The starting design is an antibody Fv set against a fibronectin type-III domain of the human collagen alpha-1(VII) chain. Nothing here has been assayed: the structures and all effects on binding are a model's predictions.

Target: ALGTLHVVQRGEHSLRLRWEPVPRAQGFLLHWQPEGGQEQSRVLGPELSSYHLDGLEPATQYRVRLSVLGPAGEGPSAEVTARTESPRV

Starting design: VH: EVQLVQSGAEVKKPGSSVKVSCKASGGTFSDYYISWVRQAPGQGLEWMGVISPGYGDTNYAQKFQGRVTITADESTSTAYMELSSLRSEDTAVYYCARSGNWYGALQYWGQGTLVTVSS VL: NFMLTQPHSVSESPGKTVTISCTRSSGSIGVVAVQWYQQRPGSAPTTVIYEDDKRPSGVPDRFSGSIDSSSNSASLTISGLKTEDEADYYCQSYDVKAVTGVFGGGTKLTVL

This is the structural model for those sequences.
Amino acid sequence: ALGTLHVVQRGEHSLRLRWEPVPRAQGFLLHWQPEGGQEQSRVLGPELSSYHLDGLEPATQYRVRLSVLGPAGEGPSAEVTARTESPRV
Amino acid sequence: EVQLVQSGAEVKKPGSSVKVSCKASGGTFSDYYISWVRQAPGQGLEWMGVISPGYGDTNYAQKFQGRVTITADESTSTAYMELSSLRSEDTAVYYCARSGNWYGALQYWGQGTLVTVSS
Amino acid sequence: NFMLTQPHSVSESPGKTVTISCTRSSGSIGVVAVQWYQQRPGSAPTTVIYEDDKRPSGVPDRFSGSIDSSSNSASLTISGLKTEDEADYYCQSYDVKAVTGVFGGGTKLTVL
């Protein structure tokens, strides 16, 4: 079962994510969606318990969802909302 | 050593069904996935479906939904693909292939089974 | 569902470099890893690239794979081309929502 999804670091263009290891996961599906924008996703390896999500827009609120992948596809998920840092002038 | 050995060639009439077997050796059968892929003469590879033998879950390409049934027998380490309502365009070489998860590379392939559908 | 589009054929001389493209029609190419298979006449396919850019044991390092998110495509590059490389090449990935595999249409490589 998937526990809590944490944002442990925020950058101007990135969010660093962390979650409790899931020893029998077959993989993960990471979704992220900027407020008012389109959702993107990426399959992650089963061994991971952290991820550096980059290529994000600055000063933007993102909804981030992580799902465990099982034999029938996408299973239980956890979600977190976080805002990227503002650019400096 | 991983091997996938398929049943022999078959000649079928239109409207009938065919069931191709794929016997796996090496590793634990319930730990991996078996996909079925076909190739008509002179054509490209076409993904048909997948089974997780340990969980019994199957997924089929939309084109084959309703005509294909993929099964597995853990006691014999054998997967099966059955295609019904055969037509001449179903003439193809049918392959089974193995992966470690459902989104991974098809690392091991059977030798292929020619199914010819003719009147 | 999405399609993976490859050129129908490519050709090049021995010793040269060839690149075979694989363009995804919808959704990002980066969602799921891309595999590449080589198939010689009369034989089952074999994996030459998995997880976008990794080579299985026994595959020469002149085979390489890459992803270009701006063109939404994957590429197989074969350098130092040899006559034994003459084969059909297929890219392959997965539709995560449908839990189904997708093959590209295939590319016939001729070495002349």

Numbering runs sequentially along each chain. Binder residues are marked VH or VL, and unmarked ones are the target's.

VH Tyr33 hydrogen-bonds to Gln26 and joins VH Tyr55 and VH Trp102 around Pro71, while VH Tyr103 lies across Gln26, Gly27, Val43 and Leu69. Along a target strand, the VL Gly30 backbone hydrogen-bonds to Arg42, and VL Val31 pairs backbones with Val43. VL Val96 rests on Leu29. This design is the first baseline.

## Trial 1: VH 101, VL 31

VH Asn101 grazes Gln26, and VL Val31 leans on Ser41. What do VH Asn101→Ser and VL Val31→Glu do?

Prediction: Predicted binding is improved, and both changes enter the baseline. The serine meets Pro46, while the glutamate hydrogen-bonds to Ser41 and keeps the backbone pairing. VL Asp52 gains a salt bridge to Arg42, though VH Trp102 leaves Leu69 and VL Val96 leaves Leu29. The polar gains may outweigh the lost packing, but neither change can be credited alone.

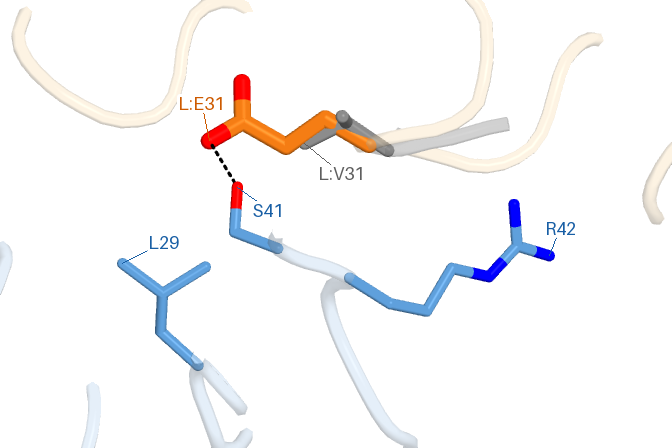
VL Val31→Glu with Leu29, Ser41 and Arg42, the old side chain gray, the new orange and the target blue. Only one of the repeated predictions is pictured each time, with dashes for its possible hydrogen bonds; the text counts only contacts that most of the models share.

## Trial 2: VH 33 and 102

VH Tyr33 hydrogen-bonds to Gln26, and VH Trp102 covers Gln26 and Pro71. How do VH Tyr33→Gly and VH Trp102→Leu fare?

Prediction: The pair is far inferior by the score, with no reliable placement on the target. Removing both rings probably strips too much surface from around Gln26.

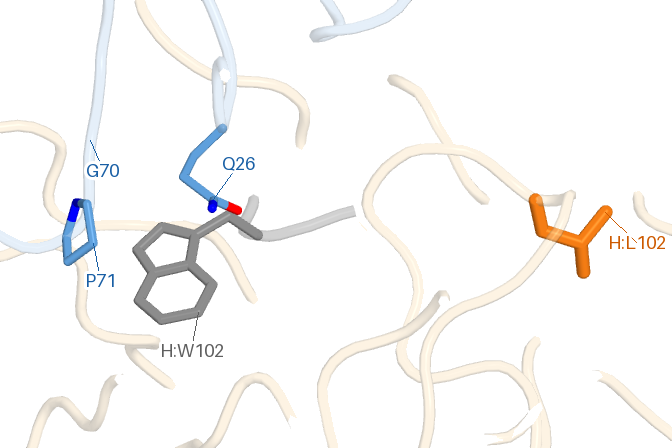
VH Trp102→Leu overlaid on the baseline pose, with Gln26, Gly70 and Pro71.

## Trial 3: VH 55 and 59

VH Tyr55 lies against Arg24, and VH Asn59 hydrogen-bonds to the Pro71 backbone. What follows from VH Tyr55→Ile and VH Asn59→Asp?

Prediction: Predicted binding is greatly reduced, and the pose is uncertain. Aspartate cannot donate asparagine's hydrogen bond, and isoleucine offers arginine no aromatic face; either could matter.

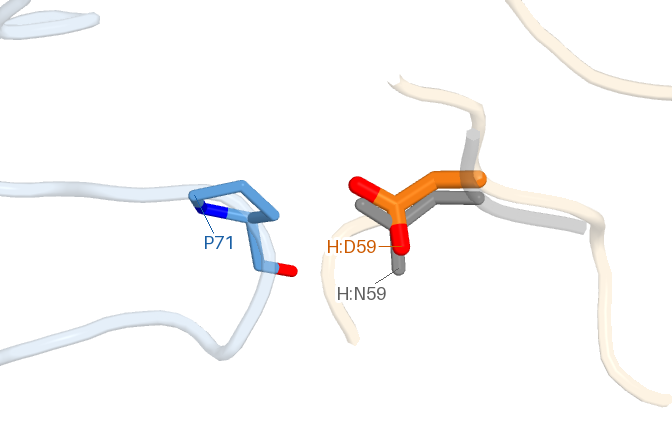
VH Asn59→Asp beside Pro71.

## Trial 4: VH 59 and 101

With VH Asn59 holding the Pro71 backbone and VH Ser101 touching Pro46, what of VH Asn59→Gly and VH Ser101→Val?

Prediction: The variant finds no convincing pose and is far inferior by the score. A lost hydrogen bond, or branching near Pro46, may be responsible.

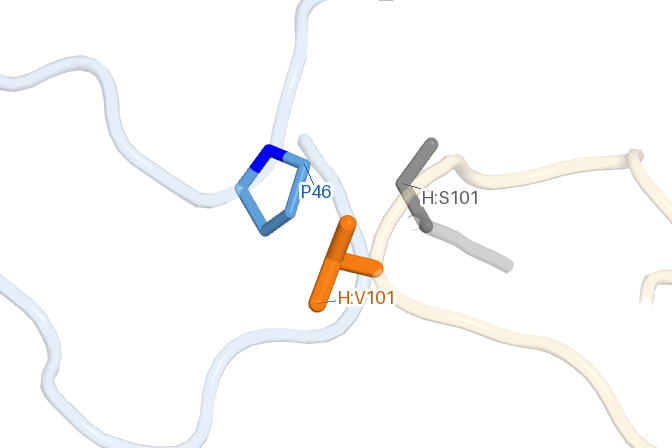
VH Ser101→Val beside Pro46.

## Trial 5: VL 99

VL Val99 skims the loop from Gly70 to Gly73. What does VL Val99→Leu do?

Prediction: Predicted binding is sharply reduced, with no dependable pose. The longer side chain may not fit this baseline's interface, though the contacts leave the cause open.

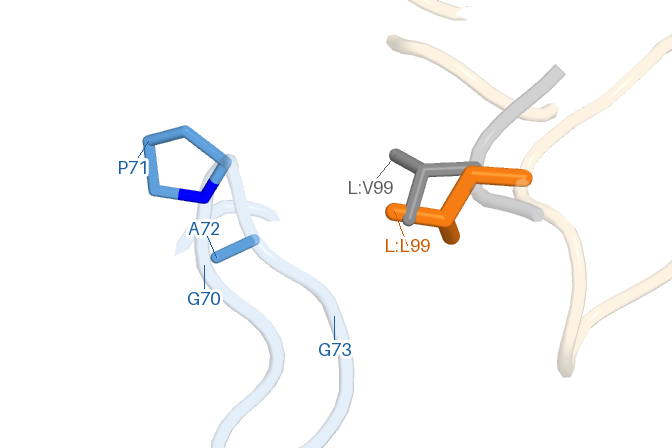
VL Val99→Leu with Gly70, Pro71, Ala72 and Gly73.

## Trial 6: VH 102

VH Trp102 sits on Gln26 and Pro71. How does VH Trp102→Arg compare?

Prediction: It is superior by the score and becomes the baseline. Arginine keeps Gln26 but releases Pro71, and the VL Asp52 salt bridge disappears. Those losses do not explain a gain; perhaps a long, flexible, polar side chain suits the glutamine better.

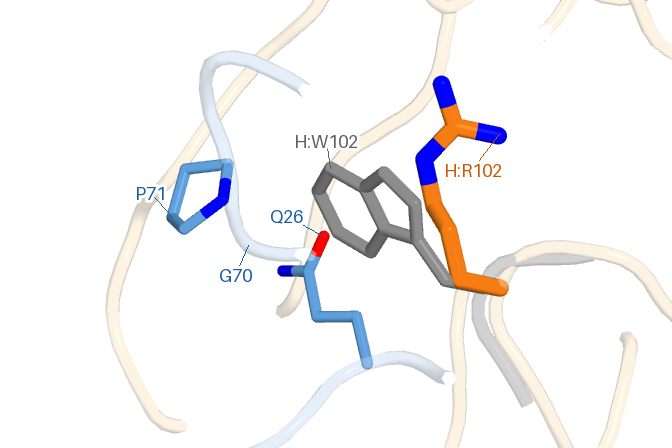
VH Trp102→Arg with Gln26, Gly70 and Pro71.

## Trial 7: VH 55, VL 32

VH Tyr55 contacts Arg24, and VL Val32 contacts Val43. What happens with VH Tyr55→Trp and VL Val32→Tyr?

Prediction: Modelled binding is greatly reduced, and no clear pose emerges. Both side chains grow, so crowding at either site is plausible.

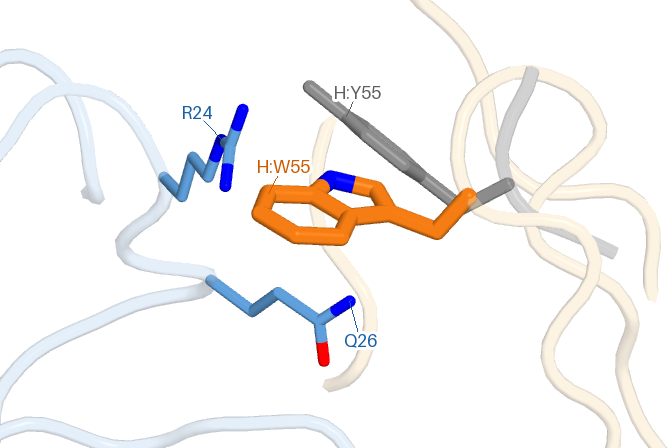
VH Tyr55→Trp with Arg24 and Gln26.

## Trial 8: VH 33 and 102

VH Tyr33 and VH Arg102 both press on Gln26. Where do VH Tyr33→Thr and VH Arg102→Tyr lead?

Prediction: The result is far inferior by the score and cannot be placed with confidence. Altering two partners of Gln26 at once may again leave it poorly supported.

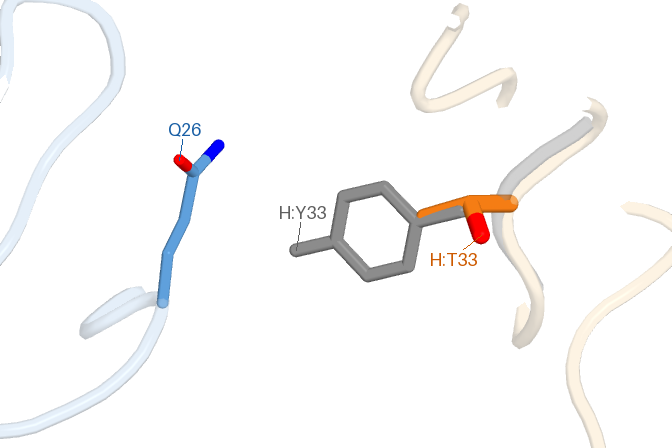
VH Tyr33→Thr overlaid on the baseline pose, with Gln26.

## Trial 9: VH 57

VH Asp57 rests on Pro71. What does VH Asp57→Ile bring?

Prediction: Predicted binding is essentially unchanged, so the baseline stays. Isoleucine also rests on Pro71, suggesting that this contact needs no charge.

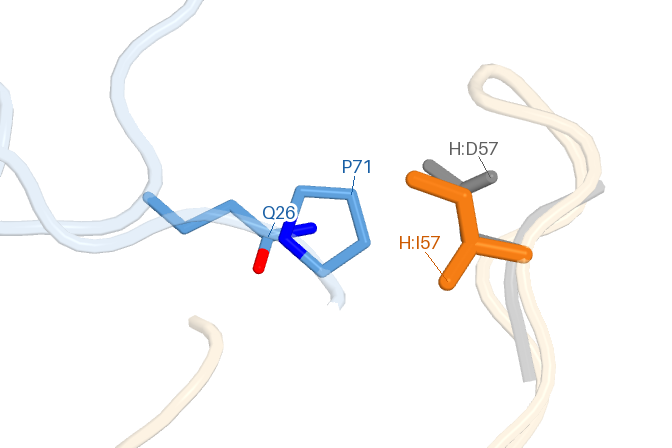
VH Asp57→Ile with Gln26 and Pro71.

## Trial 10: VH 33

VH Tyr33 lies against Gln26. What is the effect of VH Tyr33→Leu?

Prediction: The variant is about level by the score and is not kept. Leucine makes no lasting target contact, and VL Val96 loses a contact with Leu69. The ring seems dispensable here, perhaps because VH Arg102 still covers Gln26.

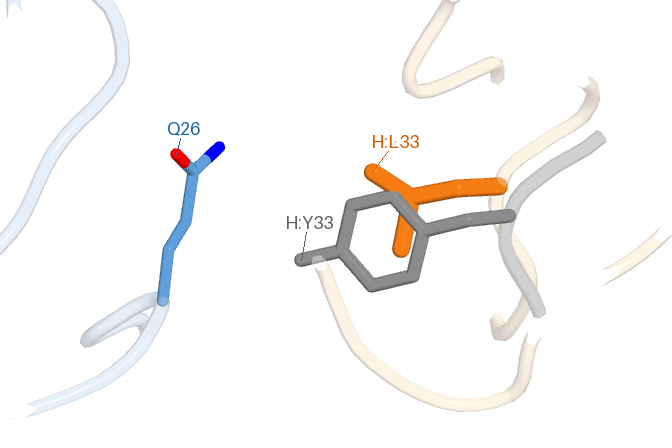
VH Tyr33→Leu beside Gln26.

## Trial 11: VH 102, VL 30

VH Arg102 meets Gln26, while VL Gly30 only brushes Ser41 and Arg42. What about VH Arg102→Trp with VL Gly30→Ser?

Prediction: Predicted binding is reduced. Tryptophan reaches Gln26 and Pro71, the serine backbone hydrogen-bonds to Arg42, and the salt bridge returns, but VH Tyr33 leaves Gln26. Given trial 6, losing the arginine is the likelier cause.

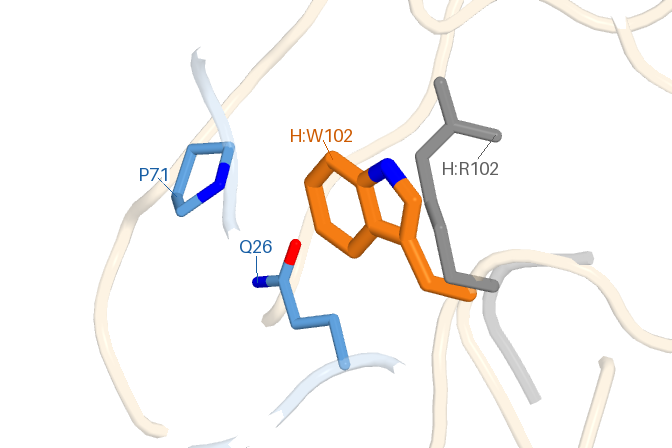
VH Arg102→Trp with Gln26 and Pro71.

## Trial 12: VL 31 and 99

VL Glu31 touches Leu29 and hydrogen-bonds to Ser41; VL Val99 grazes Pro71 to Gly73. How do VL Glu31→Val and VL Val99→Leu fare?

Prediction: Together they are superior by the score and join the baseline. Valine keeps Ser41 contact and the Val43 backbone bond, and leucine settles on Ala72. The salt bridge re-forms, while VL Val96 leaves Leu69. Since this leucine does badly in trial 5, its fit probably depends on VL 31, VH 102 or both.

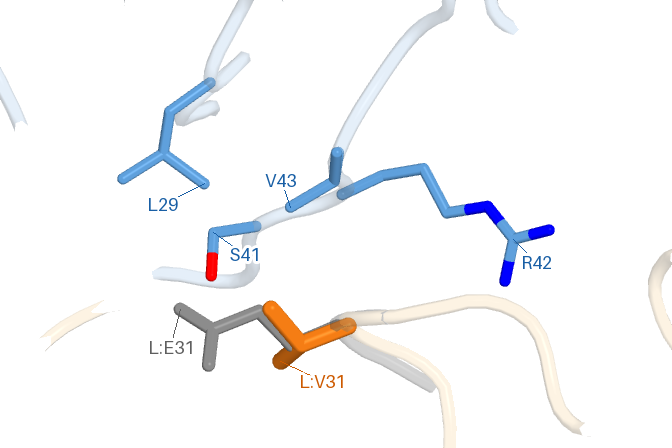
VL Glu31→Val with Leu29, Ser41, Arg42 and Val43.

## Trial 13: VH 101 and 102

VH Ser101 touches Pro46, and VH Arg102 touches Gln26. What comes of VH Ser101→Thr and VH Arg102→Trp?

Prediction: Expected binding is greatly reduced, with no trustworthy pose. The return of tryptophan likely contributes, though threonine's share is unknown.

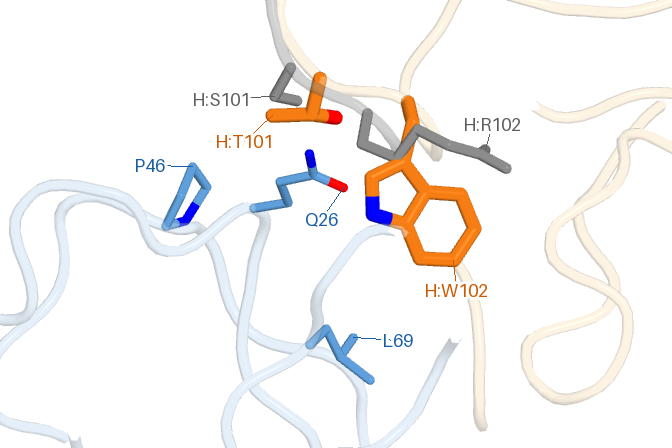
VH Ser101→Thr and VH Arg102→Trp with Gln26, Pro46 and Leu69.

## Trial 14: VH 55, VL 99

VH Tyr55 lies on Arg24, and VL Leu99 on Ala72. What do VH Tyr55→Ile and VL Leu99→Arg do?

Prediction: They are far inferior by the score. Isoleucine leaves Arg24 and merely skims Gln26 and Pro71. The new arginine hydrogen-bonds to the Pro71 backbone and VL Val96 regains Leu69, apparently too little to repay the lost packing.

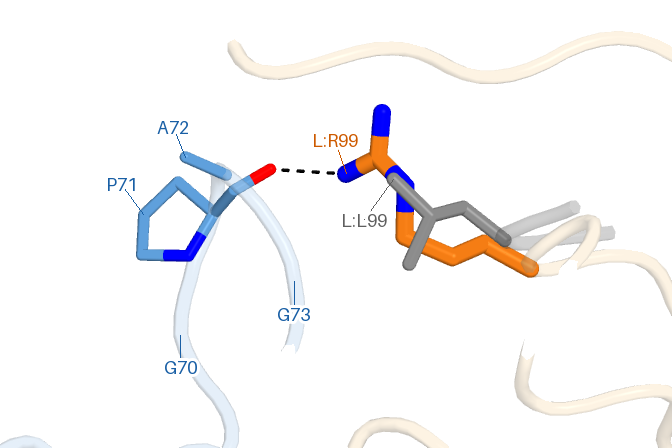
VL Leu99→Arg with Gly70, Pro71, Ala72 and Gly73.

## Trial 15: VH 101, VL 99

Given VH Ser101 against Pro46 and VL Leu99 against Ala72, how do VH Ser101→Phe and VL Leu99→Ile compare?

Prediction: Predicted binding is sharply reduced, and the pose is unresolved. Phenylalanine may be too bulky near Pro46, or isoleucine the wrong shape for Ala72.

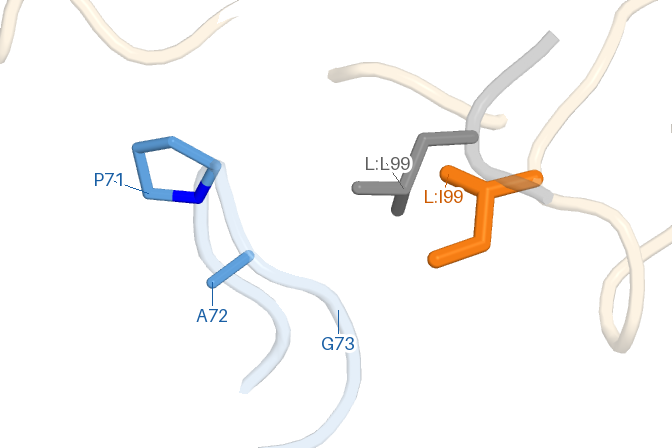
VL Leu99→Ile with Pro71, Ala72 and Gly73.

## Trial 16: VH 103, VL 33

VH Tyr103 spans Val43 and Leu69, and VL Ala33 just reaches Arg42. What follows from VH Tyr103→Leu and VL Ala33→Val?

Prediction: This pair is far inferior by the score and lacks a settled pose. Leucine may cover the hydrophobic patch poorly, or valine may crowd Arg42.

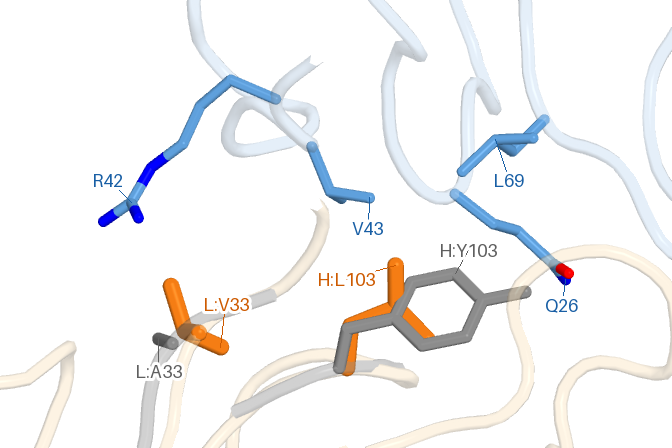
VH Tyr103→Leu and VL Ala33→Val with Gln26, Arg42, Val43 and Leu69.

## Trial 17: VL 96

VL Val96 lightly brushes Val43. What does VL Val96→Ile do?

Prediction: Modelled binding is about unchanged, and the baseline stands. Isoleucine lies against Leu29 and Val43, so extra packing here seems to count for little.

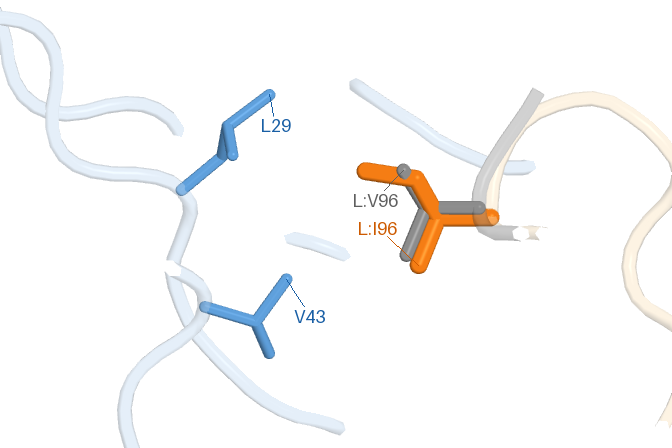
VL Val96→Ile with Leu29 and Val43.

## Trial 18: VH 101, VL 31

VH Ser101 meets Pro46, while VL Val31 touches Ser41 and pairs with Val43. What of VH Ser101→Thr and VL Val31→Leu?

Prediction: Predicted binding is roughly unchanged, and neither change is kept. Threonine shifts to Glu47, and leucine spreads from Ser41 to Val43 with the backbone bond intact. That threonine is tolerated here points further toward tryptophan in trial 13.

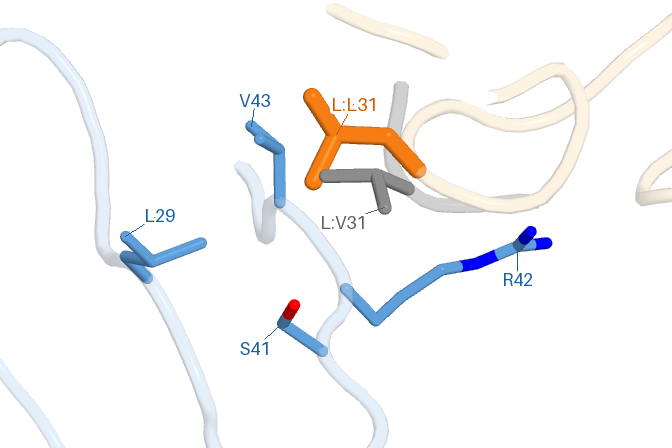
VL Val31→Leu with Leu29, Ser41, Arg42 and Val43.

## What the target wants

The best design comes from trial 12 and is far superior to the start by the score, with a confidently predicted interface. It carries VH Asn101→Ser, VH Trp102→Arg and VL Val99→Leu.

Final design: VH: EVQLVQSGAEVKKPGSSVKVSCKASGGTFSDYYISWVRQAPGQGLEWMGVISPGYGDTNYAQKFQGRVTITADESTSTAYMELSSLRSEDTAVYYCARSGSRYGALQYWGQGTLVTVSS VL: NFMLTQPHSVSESPGKTVTISCTRSSGSIGVVAVQWYQQRPGSAPTTVIYEDDKRPSGVPDRFSGSIDSSSNSASLTISGLKTEDEADYYCQSYDVKALTGVFGGGTKLTVL

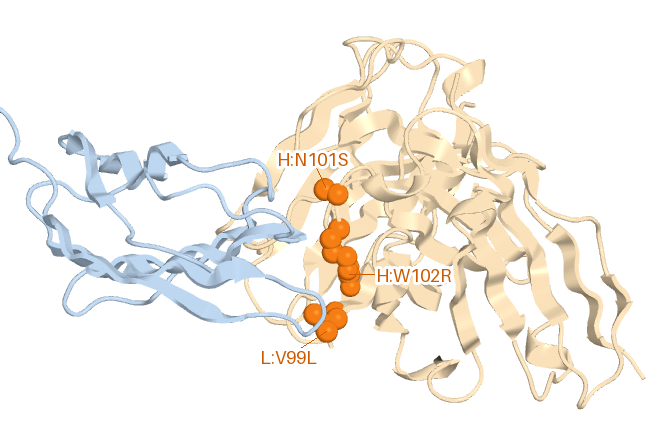
The final complex, target pale blue and binder pale orange, with side chains that differ from the start as orange spheres.

The predictions favor arginine over tryptophan at VH 102 against Gln26, the only gain traced to a single change. They also favor a small polar residue at VH 101 near Pro46 and, in the final setting, leucine at VL 99 on Ala72. VL 31 pairs backbones with Val43 whichever tested side chain it carries, while the nearby VL Asp52 salt bridge to Arg42 does not track the outcome.

On evidence from paired changes only, they favor keeping aromatic VH Tyr55 on Arg24, aromatic VH Tyr103 over Val43 and Leu69, the hydrogen-bond donor VH Asn59 at Pro71, and compact residues at VL 32 and VL 33. VH 33, VH 57 and VL 96 each tolerate an aliphatic replacement without gain. The predictions argue against adding bulky rings at VH 101 or VL 32, replacing both partners of Gln26 together, and treating more contacts as better in themselves.